A proline flanked by two more prolines marked a loop in the chosen site on the target, an outer membrane beta-barrel porin/alpha-amylase from Pseudomonadota. A 66-residue minibinder was mutated against this site, each design being built from and compared with the best so far, the incumbent. Every structure and binding outcome described here was computed, and none was measured.

Target sequence: MKHRTKNTPSSSTRRLALLALAGTLCTGVFATEGGGSTYPVGTENFTAGAAPPPGLYVLEYLNRYTATRVNDAQGDAVPVPGFKVRANVAATRIIWVTPVELLGGNLAAHTILPLVDLSVRAGGASDSRTGLGDVTVGGAVAWHHSAKLHTVAGLDAVLPTGAYDRNRQANIGRNYLSLQPIGVVTWMDPHGLNADVKATLNFNRTNDDTGYRSGREFIADYALGWGLGGGWIVGVSGYVYRQWSDDKLNGAVVSGARGRSQSIGPSIRYANDKGWLITAKVEKEFGARNRAQGSAFWLRTTVPF

Starting binder sequence: MKKYKVKGKDENYIVYEDDDGDFLLAYIPTKNIVFSLSSDDLEDALIFYFEAGSMVIYKEDLEEIE

Co-folded model of the target and the binder:
Amino acid sequence: MKHRTKNTPSSSTRRLALLALAGTLCTGVFATEGGGSTYPVGTENFTAGAAPPPGLYVLEYLNRYTATRVNDAQGDAVPVPGFKVRANVAATRIIWVTPVELLGGNLAAHTILPLVDLSVRAGGASDSRTGLGDVTVGGAVAWHHSAKLHTVAGLDAVLPTGAYDRNRQANIGRNYLSLQPIGVVTWMDPHGLNADVKATLNFNRTNDDTGYRSGREFIADYALGWGLGGGWIVGVSGYVYRQWSDDKLNGAVVSGARGRSQSIGPSIRYANDKGWLITAKVEKEFGARNRAQGSAFWLRTTVPF
Amino acid sequence: MKKYKVKGKDENYIVYEDDDGDFLLAYIPTKNIVFSLSSDDLEDALIFYFEAGSMVIYKEDLEEIE
Repeated sequence: MKHRTKNTPSSSTRRLALLALAGTLCTGVFATEGGGSTYPVGTENFTAGAAPPPGLYVLEYLNRYTATRVNDAQGDAVPVPGFKVRANVAATRIIWVTPVELLGGNLAAHTILPLVDLSVRAGGASDSRTGLGDVTVGGAVAWHHSAKLHTVAGLDAVLPTGAYDRNRQANIGRNYLSLQPIGVVTWMDPHGLNADVKATLNFNRTNDDTGYRSGREFIADYALGWGLGGGWIVGVSGYVYRQWSDDKLNGAVVSGARGRSQSIGPSIRYANDKGWLITAKVEKEFGARNRAQGSAFWLRTTVPF
Repeated sequence: MKKYKVKGKDENYIVYEDDDGDFLLAYIPTKNIVFSLSSDDLEDALIFYFEAGSMVIYKEDLEEIE
């Protein structure tokens, strides 16, 4: 009848959990290691896989993320006094769709330049950082299978260009390279069903400043809605996040640190006869484990030039 | 399918009209179709939606070709 097992963490375990939690608190979608990702979960929305005609295009993404809750491995809230994470991001995406045919589709490339404003409060401490985050570069092939079915397959690299200091809570870079195979499927009907999925695998290098290697991740961004005509789509959008391999610290497995989360919320797309296409959503995260659980606003818009 | 060239645009843009009356936009720089986009039919124009925006082709600018 020894009911008390050794479930209470030792002081060393509590310090490691607190450090990992602080990393989680700092990393929301972009910030620090240990619970964040180099892929900004929930980025995609309607029309994500319908590549443009050959040419040069610019998109702007605006994102606000706020969380006052972080969950443990069981999905229970961790009592962190005064915990709050807020991130505002303005990301410029430059897309080059070439007329070059590869595998029956168009060869394309892009870069994403995120300007990040991050604020973190936890346990009586606060920190903030503003600047250029981790830059993405990538290449893809885009296919138009029919008037309604469009797909993309590609590979992104997230470069450790963002400001990072292991001694700060708020970091706008993650200090490691990620490689991200991606696939996107769009079913597009201006007067009917619209469905979009972007699936991303994320393979992370070690953060050499800390010896921490984040495990492999799967992300699916999704949108499902109805085209009303006149360029409008209304529906829902969100994401599913699953970490599927363990983290490592100095080569040793970090048990119980795998993250999971998902979100859902109302979403719209508006497009017009002047070349604009705009998506917007609000979404709420739920069922988070080893991650913050909050809410986000997203806007994506054409930038004419 | 009927096909049309578009006045005032790159000659590699071709508009196709299928037997159901739906319009597709194609870009054919090497005699191969490299994309097709669905249209939304406006009174005076066709509008084609894609990730980074839209393209409007006015019906008066369509010239049927073989």

In the starting model, that central proline, target Pro53, touched binder Tyr13, Phe35, Leu37, Phe50 and Met55. The binder loop at positions 50 to 52 lay against target Ala50, Tyr57, Leu59 and Arg93.

## Design 1: Y27H and S54Y

The Y27H/S54Y variant was predicted to bind far less strongly than the starting design. Binder Ser54 had formed hydrogen bonds to the backbone of target Asn272 and Gly275, a network that tyrosine only partly kept. Binder His27 lost the packing on target Pro99, and the pose shifted. Tyrosine may have been too bulky so near the target backbone, although either mutation could have been responsible.

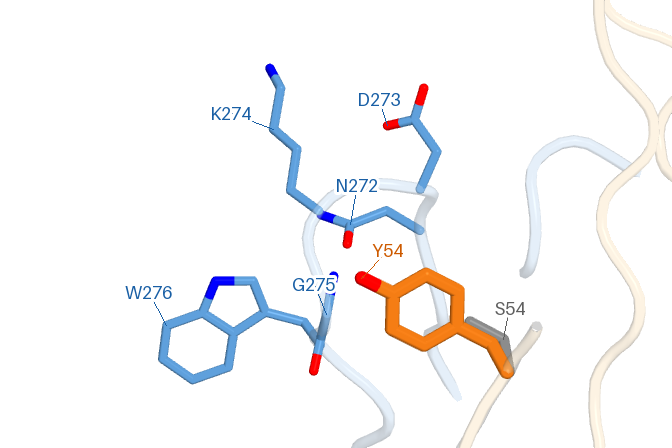
S54Y beside target Asn272 and Gly275, with the old side chain gray, the new one orange and target residues blue. Here and below, any dashes link polar atoms that lie close in one sampled model; some don't hold up in repeat predictions, and the text doesn't count them.

## Design 2: S36N and L37E

Computed binding for S36N with L37E was essentially unaltered, and the starting design remained the incumbent. Binder Asn36 packed against target His144 and Ser146, and its backbone hydrogen bond moved from target His144 to His150. Binder Glu37 only grazed the surface, whereas leucine had rested on target Pro53, suggesting that this hydrophobic contact was dispensable.

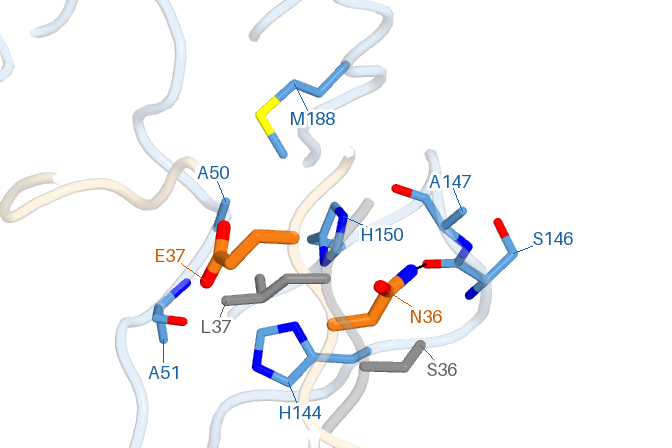
L37E and S36N with target His144, Ser146 and His150.

## Design 3: D10Y, F50Y and A52G

The D10Y/F50Y/A52G variant was expected to bind more tightly and became the incumbent. Binder Tyr50 kept the ring contacts with target Pro52, Pro53 and Tyr57. Binder Gly52 gave up packing on target Tyr57 and Leu59 but retained its backbone hydrogen bond to Thr302, while neighboring binder Glu51 gained a salt bridge to target Arg300. Binder position 10 made no stable contact in either form. A more flexible loop may have helped, but no mutation was isolated.

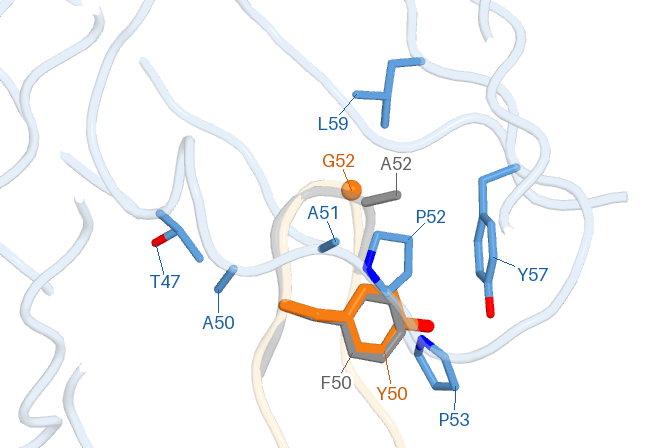
F50Y and A52G with target Pro52, Pro53, Tyr57 and Leu59.

## Design 4: I33L, V34P and E51Y

The set I33L, V34P and E51Y underperformed the incumbent in predicted binding. Binder Tyr51 made hydrogen bonds to target Glu44, Tyr61, Arg93 and Arg300, but the glutamate's salt bridges to both arginines were gone. Binder Pro34, which has no amide hydrogen, lost valine's backbone hydrogen bond to target His144. These losses may have outweighed the wider packing of the tyrosine and of binder Leu33, which reached target Glu101 and Gly105.

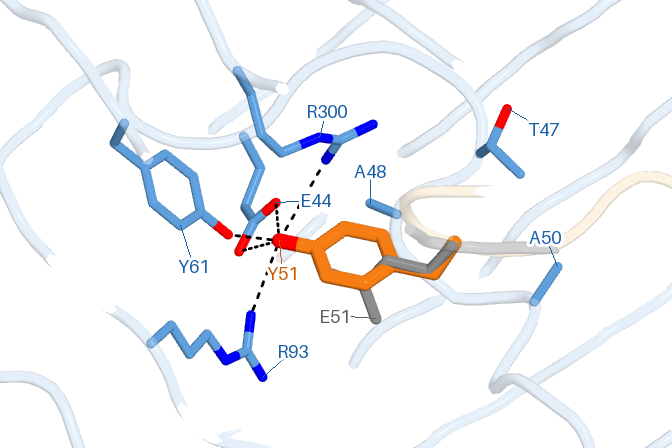
E51Y among target Glu44, Tyr61, Arg93 and Arg300.

## Design 5: S36E, Y49Q and V56A

With S36E, Y49Q and V56A, modelled target engagement was greatly reduced. Binder Tyr49 had lain across target Pro190, Gly231, Arg269 and Ala271, whereas glutamine offered only a hydrogen bond to Arg269. Binder Glu36 gained a salt bridge to target Lys148, and binder Ala56 still touched target Asp273. Loss of the broad aromatic surface was therefore the likeliest cause.

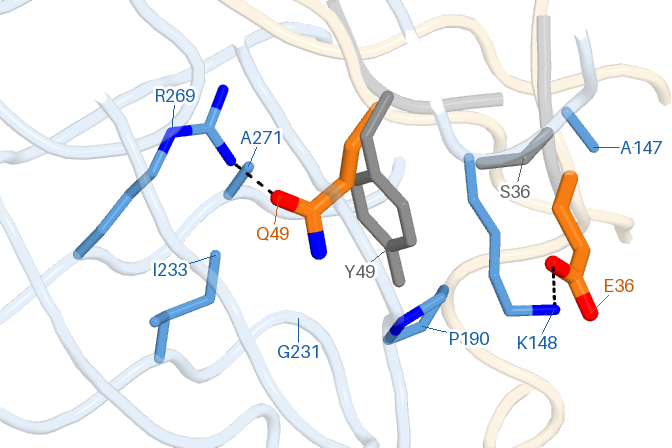
Y49Q and S36E with target Lys148, Pro190, Gly231 and Arg269.

## Design 6: E51Y, G52F and S54E

Predicted affinity fell sharply for E51Y, G52F and S54E. The binder could not be placed reliably, so no new contacts were available to explain the result. The replaced residues had supplied salt bridges to target Arg93 and Arg300 and hydrogen bonds to target Thr302, Asn272 and Gly275, all from one short stretch of the binder.

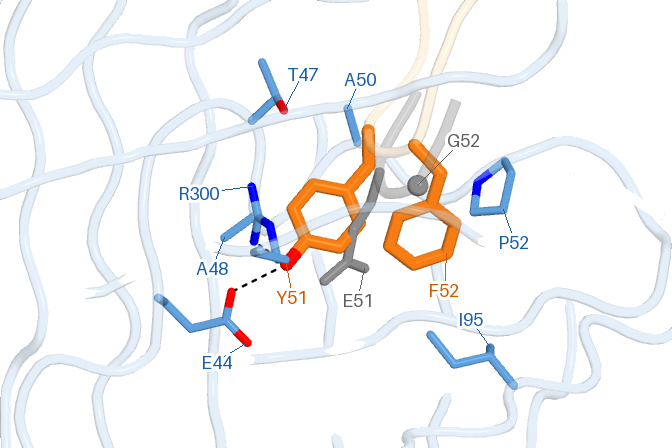
E51Y and G52F in an uncertain placement near target Ala48, Pro52 and Arg300.

## Design 7: V34P and G52F

The V34P/G52F variant was predicted to bind much less strongly. Binder Phe52 added packing on target Pro52, Tyr57, Leu59 and Ile95, but the pose moved and binder Ser54 lost its hydrogen bonds to target Gly275. Binder Pro34 again lost the bond to target His144. The large ring may have fitted only by displacing the binder, though its effect could not be separated from the proline's.

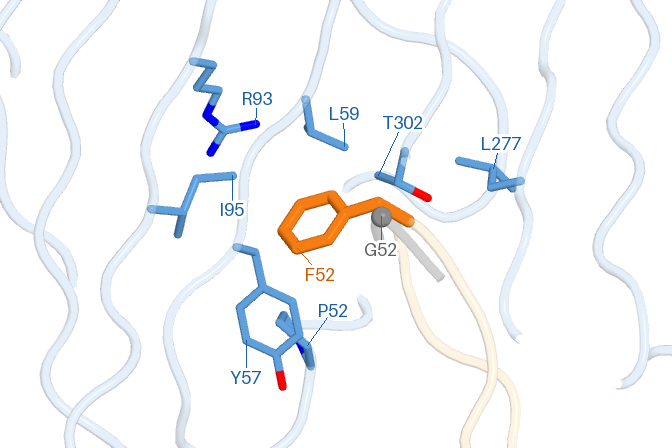
G52F with target Pro52, Tyr57, Leu59 and Ile95.

## Design 8: D22A, Y50G and E51H

Computation gave far weaker binding for D22A, Y50G and E51H. Without its ring, binder position 50 no longer rested on target Pro52, Pro53 and Tyr57, and binder His51 exchanged salt bridges to the target arginines for hydrogen bonds. Binder Ala22 scarcely reached target Ala147. The pose shifted, and binder Tyr49 left target Pro190 and Gly231, consistent with the ring at position 50 helping to seat the whole segment.

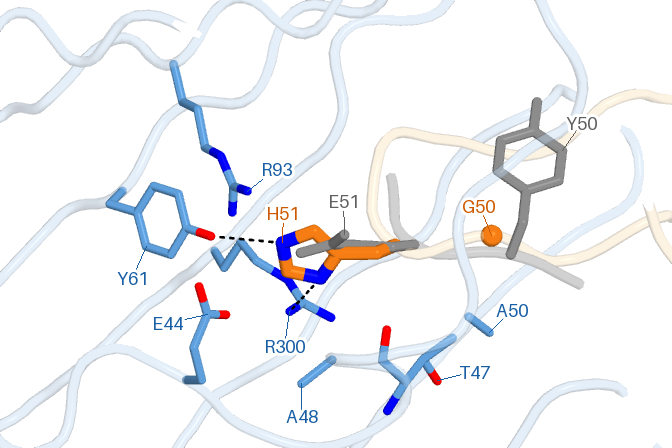
E51H and Y50G with target Thr47, Tyr61, Arg93 and Arg300.

## Design 9: D40A, Y50F and E51L

The D40A/Y50F/E51L variant was expected to bind about as well as the incumbent and was not carried forward. Binder Leu51 lost the salt bridges but kept the backbone hydrogen bond to target Ala50 and packed against Ala48, Leu59, Ile95 and Arg300. Hydrophobic contact could apparently stand in for charge pairing here. Binder Phe50 stayed on target Pro52 and Pro53, while binder Ala40 lost the hydrogen bond to target His191.

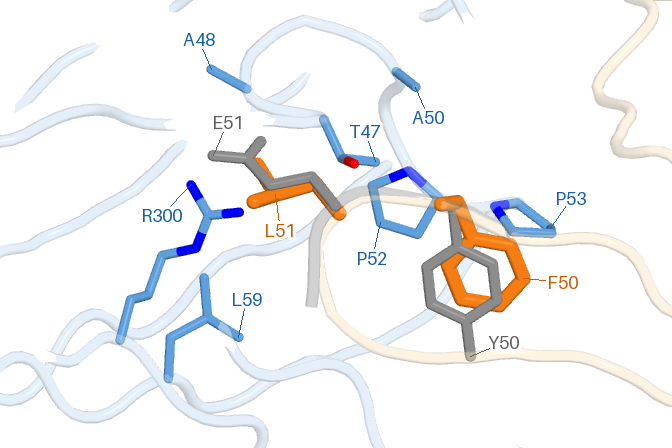
E51L and Y50F with target Ala48, Pro52, Pro53 and Leu59.

## Design 10: F35L, D40E and S54A

The set F35L, D40E and S54A roughly matched the incumbent in predicted binding and did not replace it. Binder Leu35 kept phenylalanine's contact with target Pro53 but left His144, and binder Glu40 bonded to the backbone of target Gly230 instead of to His191. Binder Ala54 lost the hydroxyl's hydrogen bonds yet preserved backbone pairing with target Gly275, suggesting that small size mattered more there than polarity.

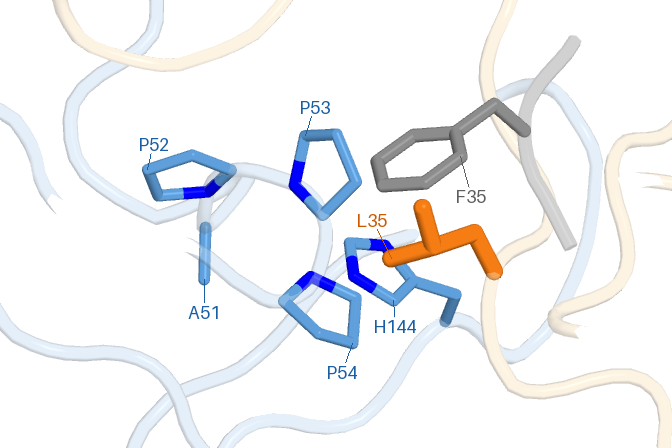
F35L with target Pro53, Pro54 and His144, the old binder superimposed on the new pose.

## Design 11: S36L, E51Y and V56R

Modelled engagement was reduced by S36L, E51Y and V56R together. Binder Tyr51 again replaced salt bridges to target Arg93 and Arg300 with hydrogen bonds and packing. Binder Leu36 lost serine's hydrogen bond to target Ala147, and binder Ser54 lost its bonds to target Gly275. A new salt bridge from binder Arg56 to target Asp273 was apparently insufficient compensation.

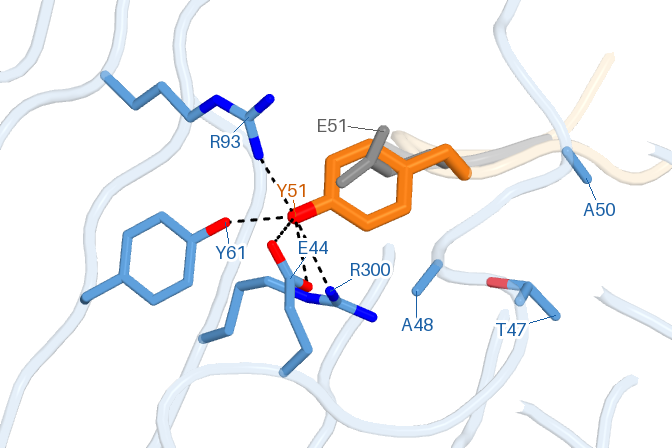
E51Y beside target Glu44, Thr47, Arg93 and Arg300.

## Design 12: I33L and G52T

Predicted affinity rose with I33L and G52T, and this design became the incumbent. Binder Thr52 kept the backbone hydrogen bond to target Thr302 and added packing on Pro52, Tyr57 and Leu59, without the change of pose seen in the design that combined phenylalanine with V34P. A compact side chain plausibly suited this hydrophobic patch. However, binder position 33 also switched from target Asn106 to Glu101, and binder Ser38 regained hydrogen bonds to target Ala147, so the credit could not be assigned.

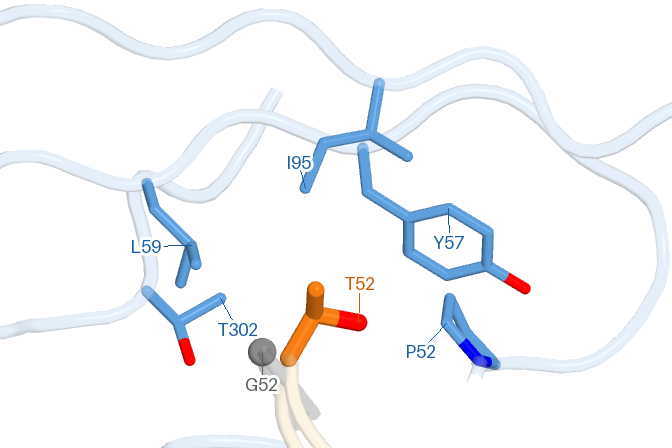
G52T with target Pro52, Tyr57, Leu59 and Thr302.

## Design 13: Y49E, E51V and S54L

The Y49E/E51V/S54L variant was predicted to bind far less strongly than the new incumbent. Binder Glu49 formed a salt bridge to target Arg269 but lost tyrosine's contacts with Gly231 and Ala271. Binder Val51 could not pair with target Arg93, binder Leu54 lost the hydrogen bonds to target Asn272 and Gly275, and the pose shifted. As in design 5, a polar link to target Arg269 seemed a poor substitute for the ring.

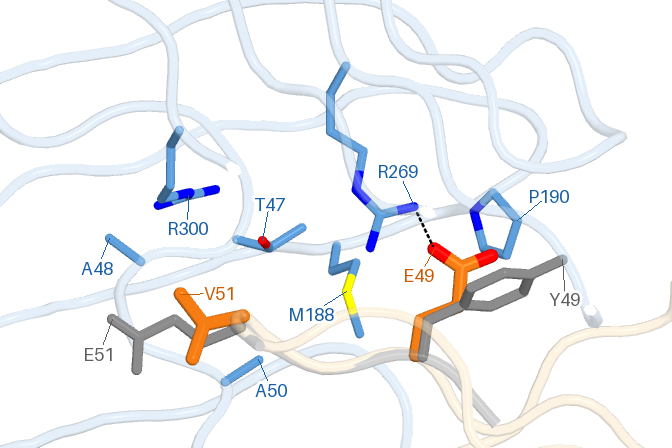
E51V and Y49E with target Ala48, Met188, Pro190 and Arg269.

## Design 14: L33Y, F35Y and S38Y

Computed binding was weaker for L33Y, F35Y and S38Y. Binder Tyr35 stayed on target His144 but left Pro53 and Pro54, perhaps because its hydroxyl was poorly suited to that nonpolar surface. Binder Tyr38 made no lasting contact where serine had bonded to the backbone of target Ala147 and Met188, and binder Tyr33 lost target Glu101. Each larger side chain thus engaged less of the target.

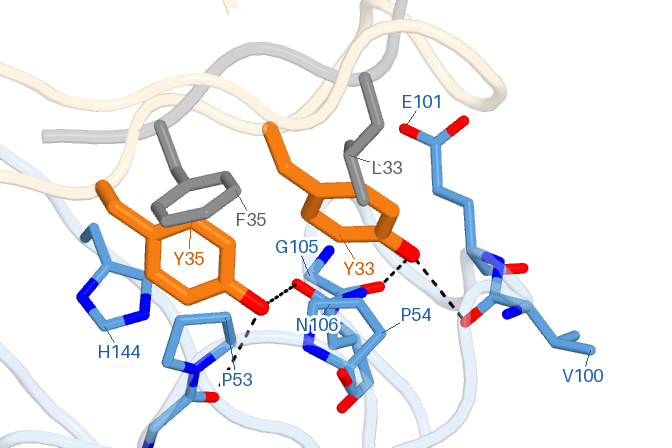
F35Y and L33Y with target Pro53, Pro54, Glu101 and His144.

## Design 15: L37A and T52P

The L37A/T52P variant was expected to bind much less tightly than the incumbent. Binder Pro52 touched target Pro52, Tyr57 and Leu59 as threonine had, but the backbone hydrogen bond to target Thr302 disappeared. Binder Ala37 lost target Pro53, a loss already tolerated in design 2. The proline, with its constrained backbone and missing amide hydrogen, was thus the more probable cause.

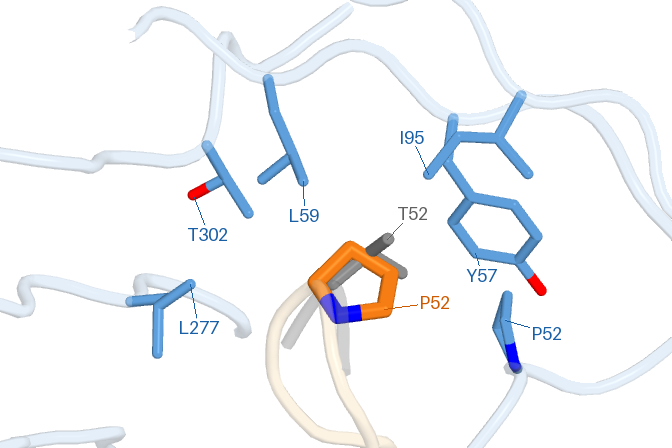
T52P with target Tyr57, Leu59 and Thr302.

## Design 16: E51V, T52L and Y58K

The set E51V, T52L and Y58K fell far short of the incumbent in predicted binding. No dependable pose emerged, leaving the result unexplained by contacts. Previously, binder Glu51 had paired with target Arg93 and binder Thr52 had lain against target Tyr57 and Leu59, while binder Tyr58 had only brushed target Asp273. Leucine, like phenylalanine, may have been too large for binder position 52.

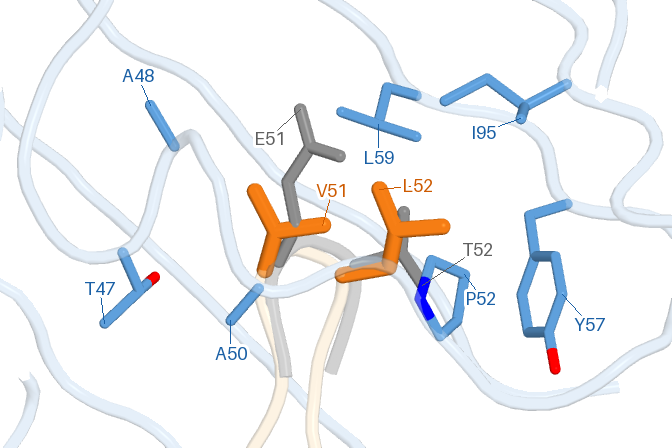
E51V and T52L in an uncertain placement near target Ala48, Tyr57 and Leu59.

## Design 17: L33I, L37G and K59Y

With L33I, L37G and K59Y, modelled engagement improved, giving a new incumbent. Binder Ile33 lost contact with target Glu101, binder Gly37 lost target Pro53, and binder position 59 made no stable contact before or after, so the mutated side chains did not explain the gain. Elsewhere, binder Asp41 acquired a hydrogen bond to target His191 and packing on Gly229, and binder Phe35 reached target His150. Glycine may have let its loop settle differently, but it was not tested alone.

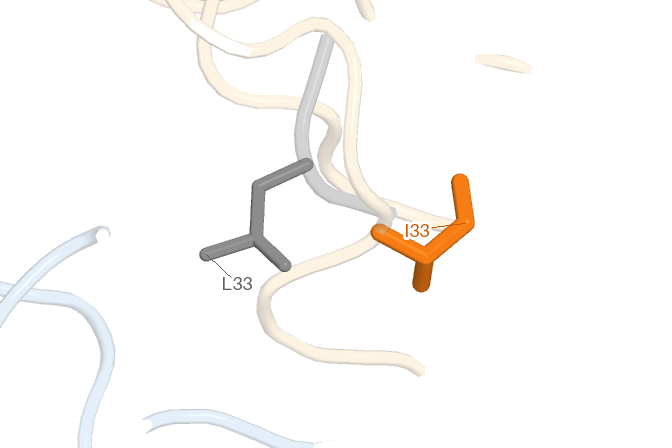
L33I, with the old binder superimposed on the new pose and no target residue near enough to be drawn.

## The resulting binder

Design 17 was the best overall, with a confidently modelled interface and far better predicted binding than the start. It carried D10Y, L37G, F50Y, A52T and K59Y, position 33 having returned to isoleucine.

Final binder sequence: MKKYKVKGKYENYIVYEDDDGDFLLAYIPTKNIVFSGSSDDLEDALIFYYETGSMVIYYEDLEEIE

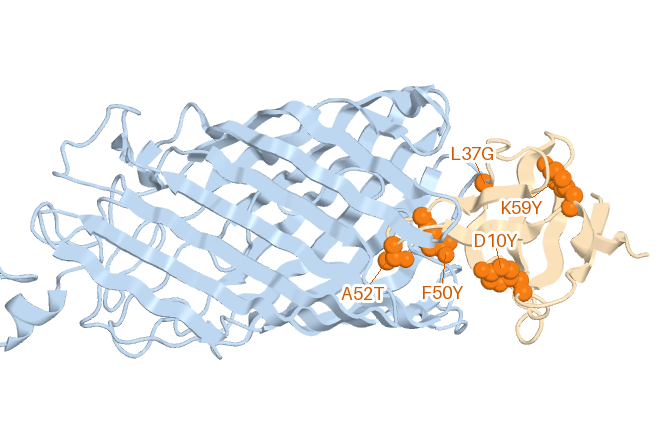
The whole final complex, with the target pale blue, the binder pale orange and side chains that differ from the start as orange spheres.

Because mutations always came in groups, the preferences at single positions remained inferences. The predictions favored an interface carried by binder positions 49 to 54, with tyrosine at 49 lying across target Pro190, Gly231 and Ala271, and tyrosine or phenylalanine at 50 against target Pro52 and Pro53. At binder position 51 they favored glutamate paired with target Arg93, although leucine was tolerated. Binder position 52 did best with a compact residue such as threonine, able to touch target Tyr57 and Leu59 while bonding through its backbone to Thr302. Binder position 54 suited serine or alanine beside target Gly275. Outside this segment, phenylalanine or leucine at binder position 35 covered target Pro53, and binder position 37 needed no side chain.

The predictions disfavored designs that removed the ring at binder position 49 or 50, placed tyrosine, histidine or valine at 51, put a large side chain at 52 or 54, or introduced proline at 34 or 52. Added contacts, including new salt bridges, did not rescue predicted binding when this central packing and backbone hydrogen bonding were disturbed.